# Side-chain mutations in a minibinder against a bacterial toxin

The target is a bacterial toxin: MKPVILSPRAKSDLSDIWDYTLAEWGIDQAEKYVRELWAAMQAQAGDSPTATDISDVRKGYRKVRSGSHVIFFKLTDHGIDVVRILHQQMDFERHL

The starting minibinder is: MSDREYEKYGFLLTLAAASIVYSPENAEVQQKIYNELKKYRAIAKKKAEEGDEDAKSILKQINESLRALEKYGNVEFDDEFDDEQ

Folding the sequences together gives this model.
């Protein structure tokens, strides 16, 4: 299985998403939402990545949507490096 | 540790464990995850005994991850918690 590697910023993004979702919807929904985000990241590390190429914004970057968030990452020889996980309403060009 | 940090990091570690449990080349990472899960297990168990339903849910998930790492992973462990689930 190919690894998903989270940058320090991506780890902080995920922690913030958990905290927000827990506060708004409770622990069961937080777990479900974060599990879905993780599954989306893991799927991009597999054999059939489906992400959108955004090299016109940042060379080598790709994005995939999960729920209300967009996962920004780079492909590596051994999996993916997740750079950021931003809410779909954020201007990601300013936050990448 | 804050009141809710064990829920967050315990859960995230269960996801990380599932990603690498069948990858023996990751034994050092498996061992780190295993050791950290045991710490969060202790916190979750205490809160579950106090009646916290969220803690009961997290404890179950942590125990499942620990058992999977023991059975399929390449971690060193002893038997202190094998009686509980």
């Amino acid at each position: 299985m190919k690894p998903v590697i989270l940058s320090p910023r991506a780890k902080s993004d995920l922690s913030d998403i958990w905290d927000y979702t827990l506060a708004e919807w409770g622990i069961d929904q937080a777990e479900k939402y974060v599990r879905e985000l993780w599954a989306a990241m893991q799927a991009q590390a597999g054999d059939s990545p489906t992400a959108t190429d955004i090299s016109d914004v940042r060379k080598g970057y790709r994005k995939v949507r999960s729920g209300s968030h967009v996962i920004f990452f780079k492909l590596t020889d051994h999996g993916i490096d997740v750079v950021r996980i931003l809410h779909q309403q954020m201007d990601f060009e300013r936050h990448l | 540790m804050s009141d809710r940090e064990y829920e967050k990091y315990g859960f995230l570690l269960t996801l990380a464990a599932a990603s690498i449990v069948y990858s023996p080349e990751n034994a050092e990472v498996q061992q780190k995850i295993y050791n950290e899960l045991k710490k969060y297990r202790a916190i979750a168990k205490k809160k579950a005994e106090e009646g916290d339903e969220d803690a009961k849910s997290i404890l179950k998930q942590i125990n499942e991850s620990l058992r999977a790492l023991e059975k399929y992973g390449n971690v060193e462990f002893d038997d202190e918690f094998d009686d509980e689930q």

All structures and binding outcomes here are computer predictions, not laboratory measurements.

## Trial 1: R4W and K8M

Problem: Do the binder mutations R4W and K8M leave the target bound more firmly than the starting design does?

Solution: No, far less firmly, the prediction says. In binder helix 1, R4 rests against target L22, while K8 hydrogen-bonds to target S15, lies against W18 and forms a salt bridge with D19. The variant has no reliable placement. Methionine cannot supply those polar bonds, though either mutation could be responsible. The starting design remains the template, the best design so far.

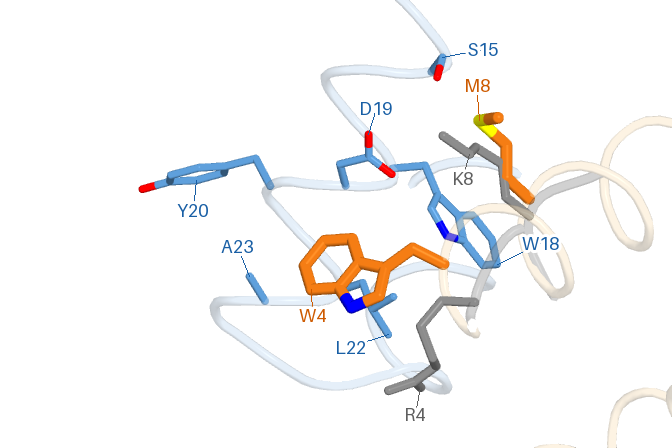
R4W and K8M overlaid on the template's pose near target S15, W18, D19 and L22, with old side chains gray, new ones orange and target residues blue. Only one of the repeated predictions is pictured each time, with dashes for its possible hydrogen bonds; a bond that most other predictions lack is treated as absent in the text.

## Trial 2: F11V

Problem: Is F11V likely to strengthen binding?

Solution: No, it probably weakens it greatly. From binder helix 1, F11 nestles among target W18, E31, V34 and R35. The valine variant cannot be docked with confidence, and its short side chain presumably leaves that pocket underfilled.

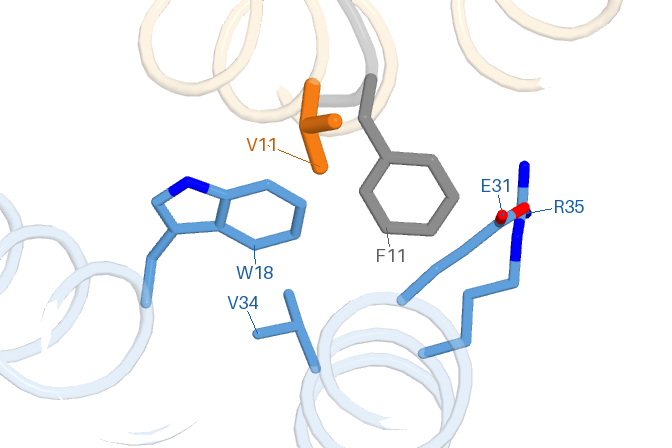
F11V among target W18, E31, V34 and R35.

## Trial 3: K8H

Problem: If K8H were the only difference from the template, would binding remain the same?

Solution: No, it is predicted to fall sharply, and no dependable complex emerges. Histidine is shorter than lysine and mostly uncharged, so it probably cannot maintain the bonds to target S15 and D19.

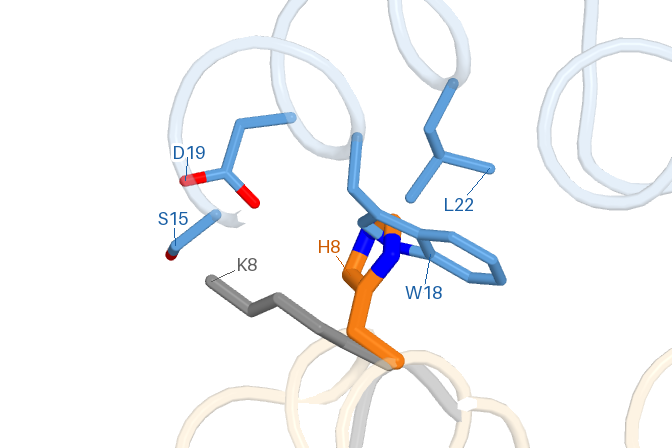
K8H overlaid on the template's pose beside target S15, W18 and D19.

## Trial 4: L12V and L15P

Problem: Do L12V and L15P give a firmer hold on the target?

Solution: No, the modelled hold is far looser, with no clear pose. In template helix 1, L12 touches target L14, and L15 meets target V34, R35 and W38. Proline may distort the helix and valine may fall short, but their effects cannot be separated.

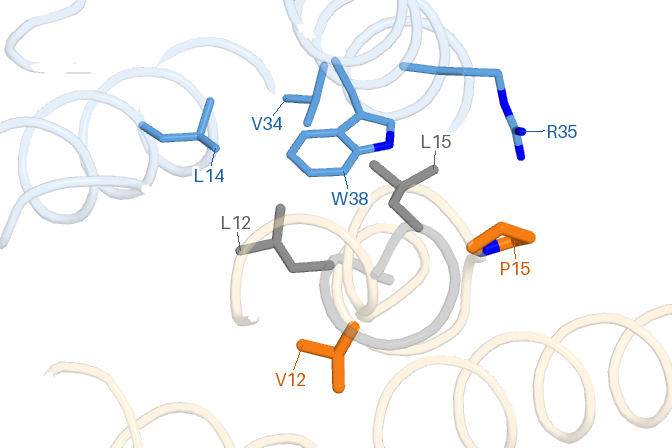
L12V and L15P near target L14, V34, R35 and W38.

## Trial 5: T14I and Q61K

Problem: Are T14I and Q61K likely to strengthen binding?

Solution: No, they probably weaken it severely. Binder T14, in helix 1, has no lasting target contact, while Q61, in helix 3, hydrogen-bonds to target E31 and R35. The variant's placement is uncertain. Lysine might repel target R35, or isoleucine might disturb the binder's own packing.

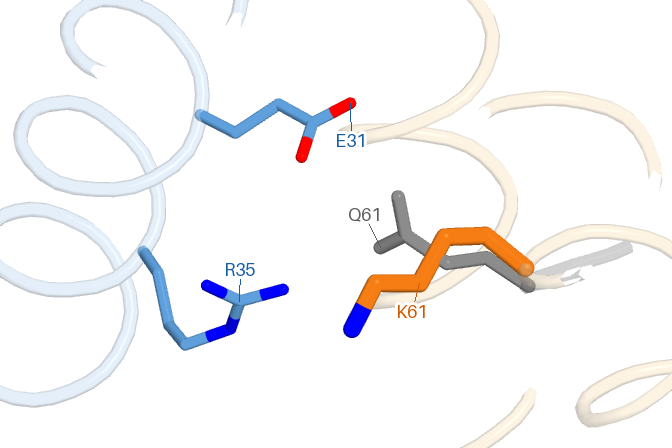
Q61K overlaid on the template's pose beside target E31 and R35.

## Trial 6: L15I and S57Y

Problem: If only L15I and S57Y differed from the template, would binding stay the same?

Solution: No, computed binding drops steeply, leaving the new contacts unresolved. Binder L15 sits against target V34, R35 and W38, whereas S57, in binder helix 3, only grazes target E31. Isoleucine's branch near the backbone may fit poorly, or the bulky tyrosine may crowd the interface.

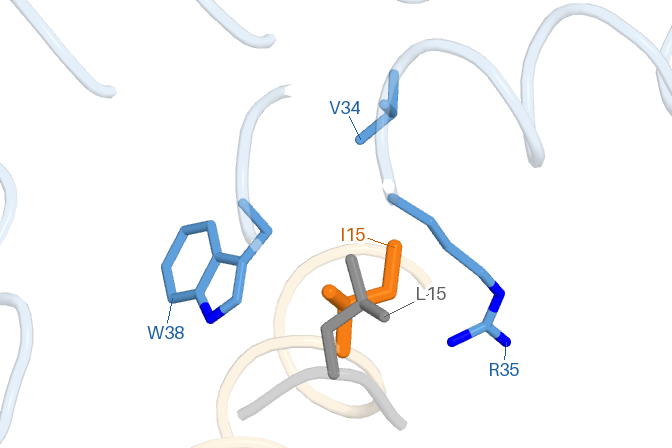
L15I beside target V34, R35 and W38.

## Trial 7: E7V and F11H

Problem: Is the target held more firmly with E7V and F11H?

Solution: No, less firmly in the prediction, and without a trustworthy pose. E7, in binder helix 1, leans on target I27. Histidine brings polarity to the pocket by target W18 and V34, a plausible cost, although valine's share is unknown.

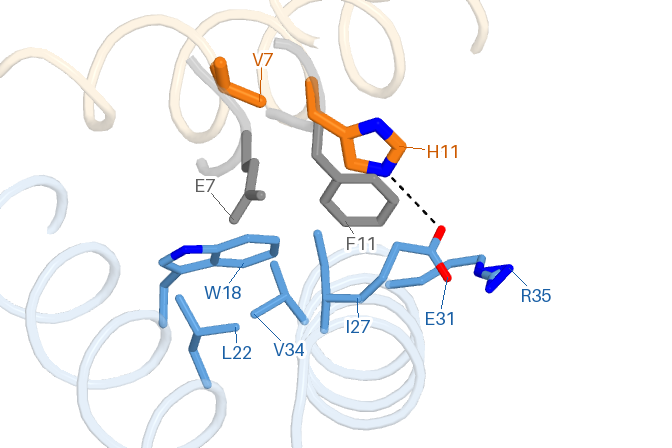
E7V and F11H near target W18, I27, E31, V34 and R35.

## Trial 8: L15F

Problem: Is L15F likely to improve binding?

Solution: No, it probably weakens it a great deal. Leucine fits against target V34, R35 and W38, but the phenylalanine variant finds no convincing fit. Both side chains are hydrophobic, which suggests that size and shape matter here.

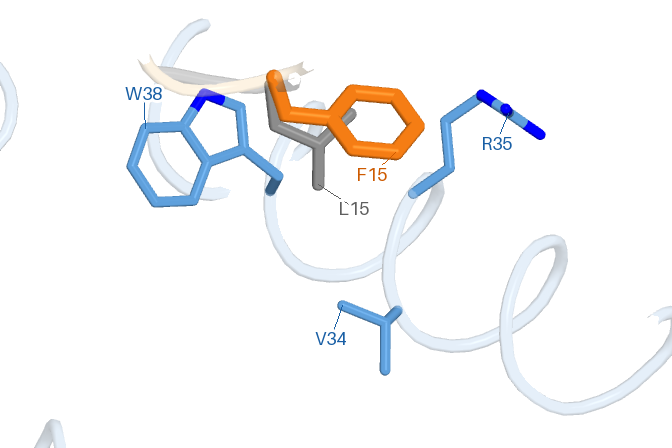
L15F overlaid on the template's pose beside target V34, R35 and W38.

## Trial 9: F11Y

Problem: With F11Y as the sole change, would binding remain the same?

Solution: No, a large decrease is predicted, with no settled pose. Tyrosine adds just a hydroxyl to the ring lodged by target W18 and V34. The pocket may lack room for it, or a suitable hydrogen-bond partner.

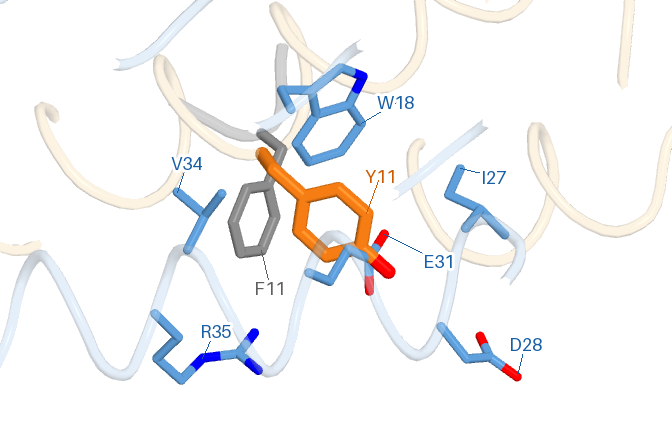
F11Y overlaid on the template's pose among target W18, E31, V34 and R35.

## Trial 10: F11L

Problem: Does F11L grip the target more firmly than the template does?

Solution: No, the expected grip is much weaker, and its geometry is unclear. Leucine keeps the position hydrophobic but probably cannot reproduce a flat ring's broad contact with target W18, E31, V34 and R35.

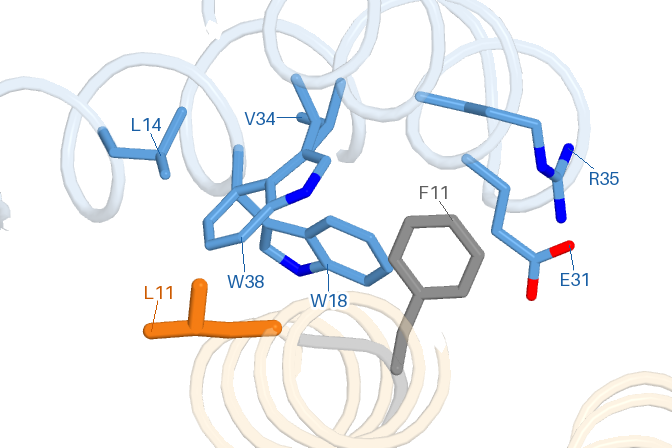
F11L overlaid on the template's pose among target W18, E31, V34 and R35.

## Trial 11: K8R

Problem: Is K8R likely to strengthen binding?

Solution: No, it probably weakens it drastically, and the binder cannot be placed reliably. Arginine keeps the positive charge, so charge alone seems insufficient. Its broad tip may not fit where lysine bonds to target S15 and D19.

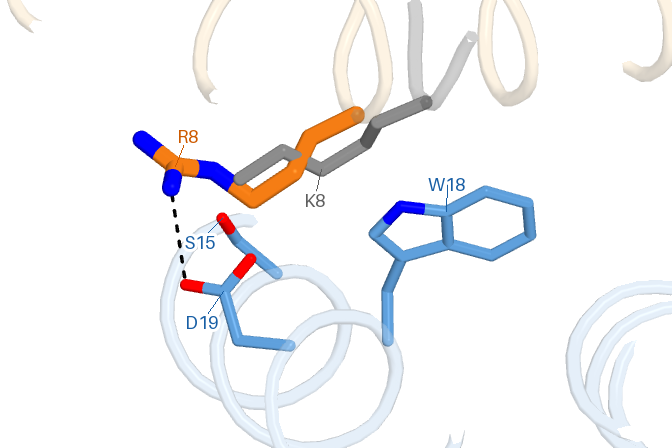
K8R beside target S15, W18 and D19.

## Trial 12: A16E

Problem: If A16E were the only difference, would binding be unchanged?

Solution: No, predicted binding increases greatly. In binder helix 1, alanine only brushes target W38, whereas the longer glutamate lies against it. Its negative charge may also suit nearby target K11. This apparently outweighs the loss of binder L15's contact with target R35 and binder S19's hydrogen bonds to target W38 and Q42. A16E joins the template.

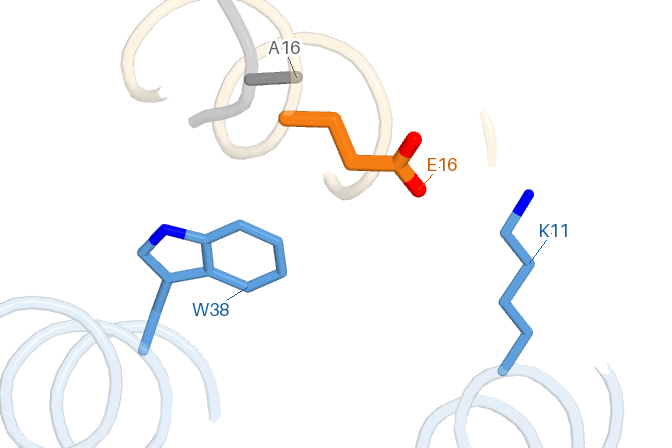
A16E beside target K11 and W38.

## Trial 13: R4K and F11N

Problem: Do R4K and F11N leave the target more firmly bound?

Solution: No, far less firmly by prediction, with no credible pose. Binder R4 now only skims target L22 and I27, while F11 still fills the pocket by target W18 and V34. Small, polar asparagine is therefore the likelier cause, though it is not tested alone.

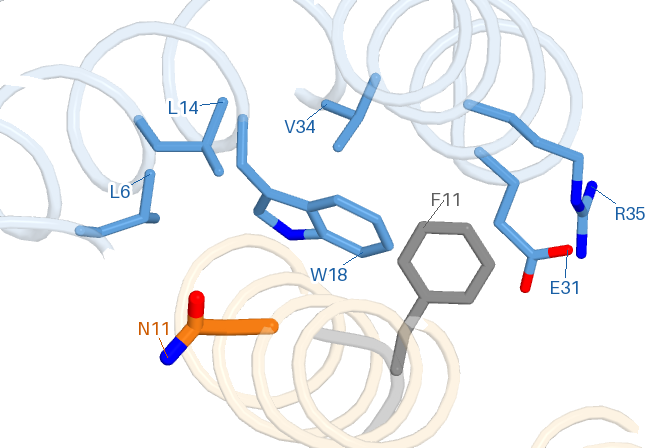
F11N overlaid on the template's pose among target W18, E31, V34 and R35.

## Trial 14: K8I and S19V

Problem: Are K8I and S19V likely to tighten binding?

Solution: No, they probably loosen it greatly. S19, in binder helix 1, lightly touches target M1 through V4, W38 and Q42. The new contacts are uncertain, but isoleucine cannot replace lysine's bonds to target S15 and D19, and valine may add its own cost.

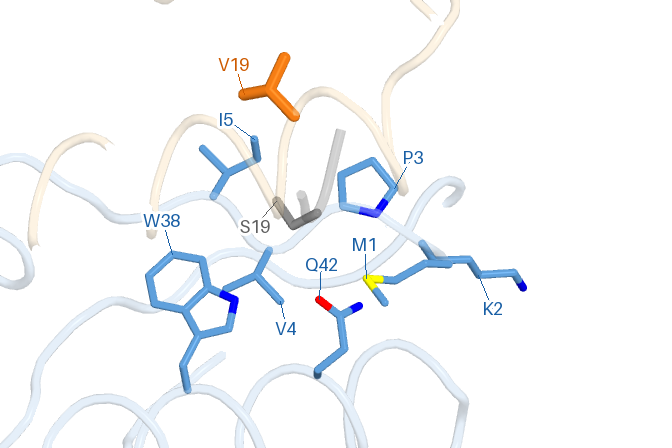
S19V overlaid on the template's pose near target P3, V4, W38 and Q42.

## Trial 15: E7I

Problem: Would binding remain the same with only E7I changed?

Solution: No, it is predicted to increase. Glutamate contacts target I27, and isoleucine keeps that contact while also reaching target W18. A nonpolar side chain seems to suit this hydrophobic patch better than a charged one. E7I is carried forward alongside A16E.

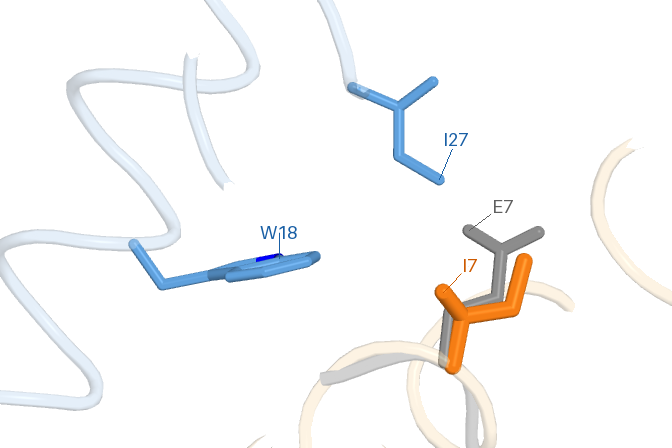
E7I beside target W18 and I27.

## Trial 16: L12I and V29L

Problem: Do L12I and V29L hold the target more firmly than the template does?

Solution: Yes, more firmly, as modelled. Binder I12 keeps leucine's contact with target L14. In binder helix 2, V29 has no steady target partner, while L29 just reaches target I5. Elsewhere, binder K8 gains packing against target D19, and binder E25 gains a hydrogen bond to target H78. A subtle reseating may explain the gain, but neither mutation can be credited alone. Both enter the template.

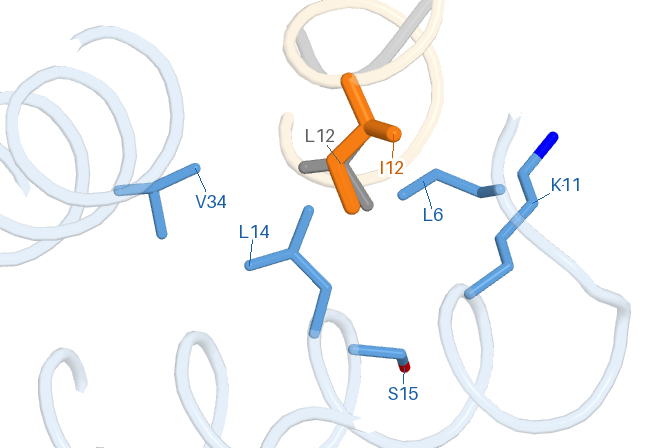
L12I near target L6, K11, L14, S15 and V34.

## Trial 17: E25Y

Problem: Is E25Y likely to strengthen binding?

Solution: No, it is probably neutral. In this binder loop, tyrosine loses glutamate's hydrogen bond to target H78 but still rests against it, and binder S19 gains packing with target V4. The hydrogen bond appears dispensable or compensated. The template keeps E25.

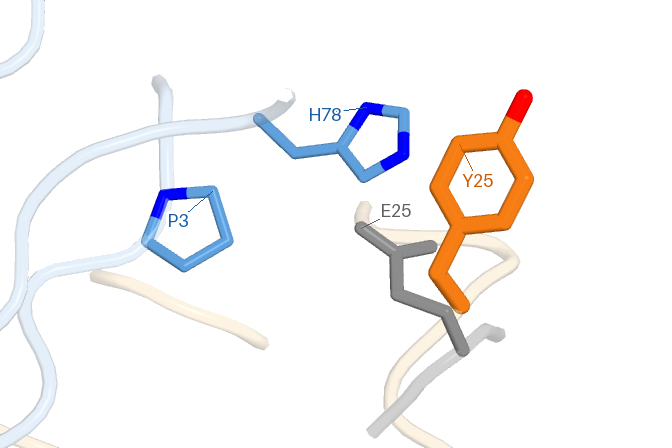
E25Y near target P3 and H78.

## Trial 18: Q61A

Problem: If Q61A were the only difference from the template, would binding remain the same?

Solution: Yes, computed binding stays about the same. Binder Q61 hydrogen-bonds to target R35, while alanine makes no lasting contact, and binder S19 gains packing against target P3. The lost bond may be worth little, perhaps because water can replace it. The template keeps Q61.

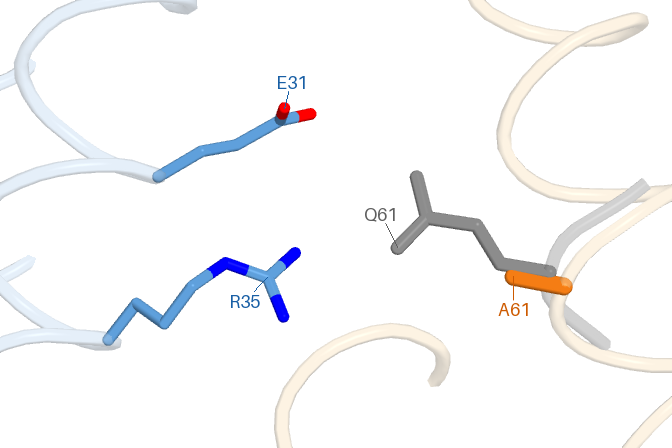
Q61A beside target E31 and R35.

## Trial 19: S19M

Problem: Does S19M leave the target bound more firmly?

Solution: No, less firmly, according to the prediction. Serine's hydrogen bond to the backbone of target V4 gives way to methionine's packing against target P3, V4 and W38. Binder L15 regains target R35, but the binder loses K8's packing with target D19, E16's salt bridge to target K11 and E25's hydrogen bond to target H78. The extra bulk may shift the binder away from these partners. S19 stays.

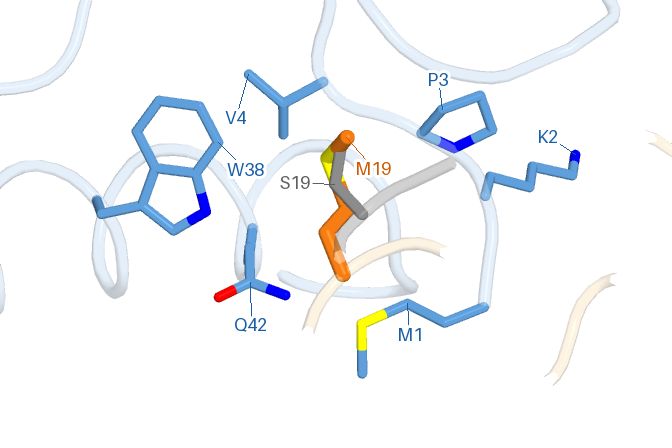
S19M near target P3, V4, W38 and Q42.

## The final design

The best design overall comes from trial 16. It carries E7I, L12I, A16E and V29L, and is predicted to bind far better than the start.

Its sequence is: MSDREYIKYGFILTLEAASIVYSPENAELQQKIYNELKKYRAIAKKKAEEGDEDAKSILKQINESLRALEKYGNVEFDDEFDDEQ

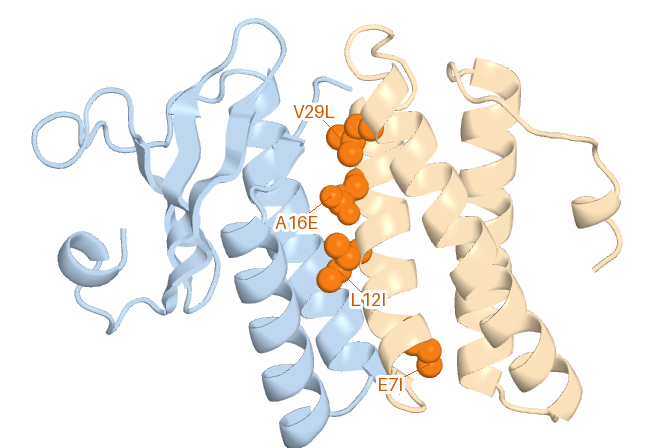
The final complex, with the target pale blue, the binder pale orange and side chains that differ from the start as orange spheres.

## What does this target want from a binder?

The predictions favor an interface carried by binder helix 1. They call for phenylalanine at position 11, in the pocket by target W18 and V34, lysine at 8 for target S15 and D19, and leucine at 15 against target W38. Even the conservative mutations F11Y, F11L, K8R and L15F are heavily disfavored.

Around those anchors, the predictions favor hydrophobic isoleucine at binder position 7 for target W18 and I27, glutamate at 16 for target K11 and W38, and binder I12 together with L29. Binder position 19 does better with small, polar serine than with methionine, while positions 25 and 61 can each give up a hydrogen bond at little predicted cost. The changes to avoid are those that reshape the anchors or add bulk at the expense of the surrounding contacts.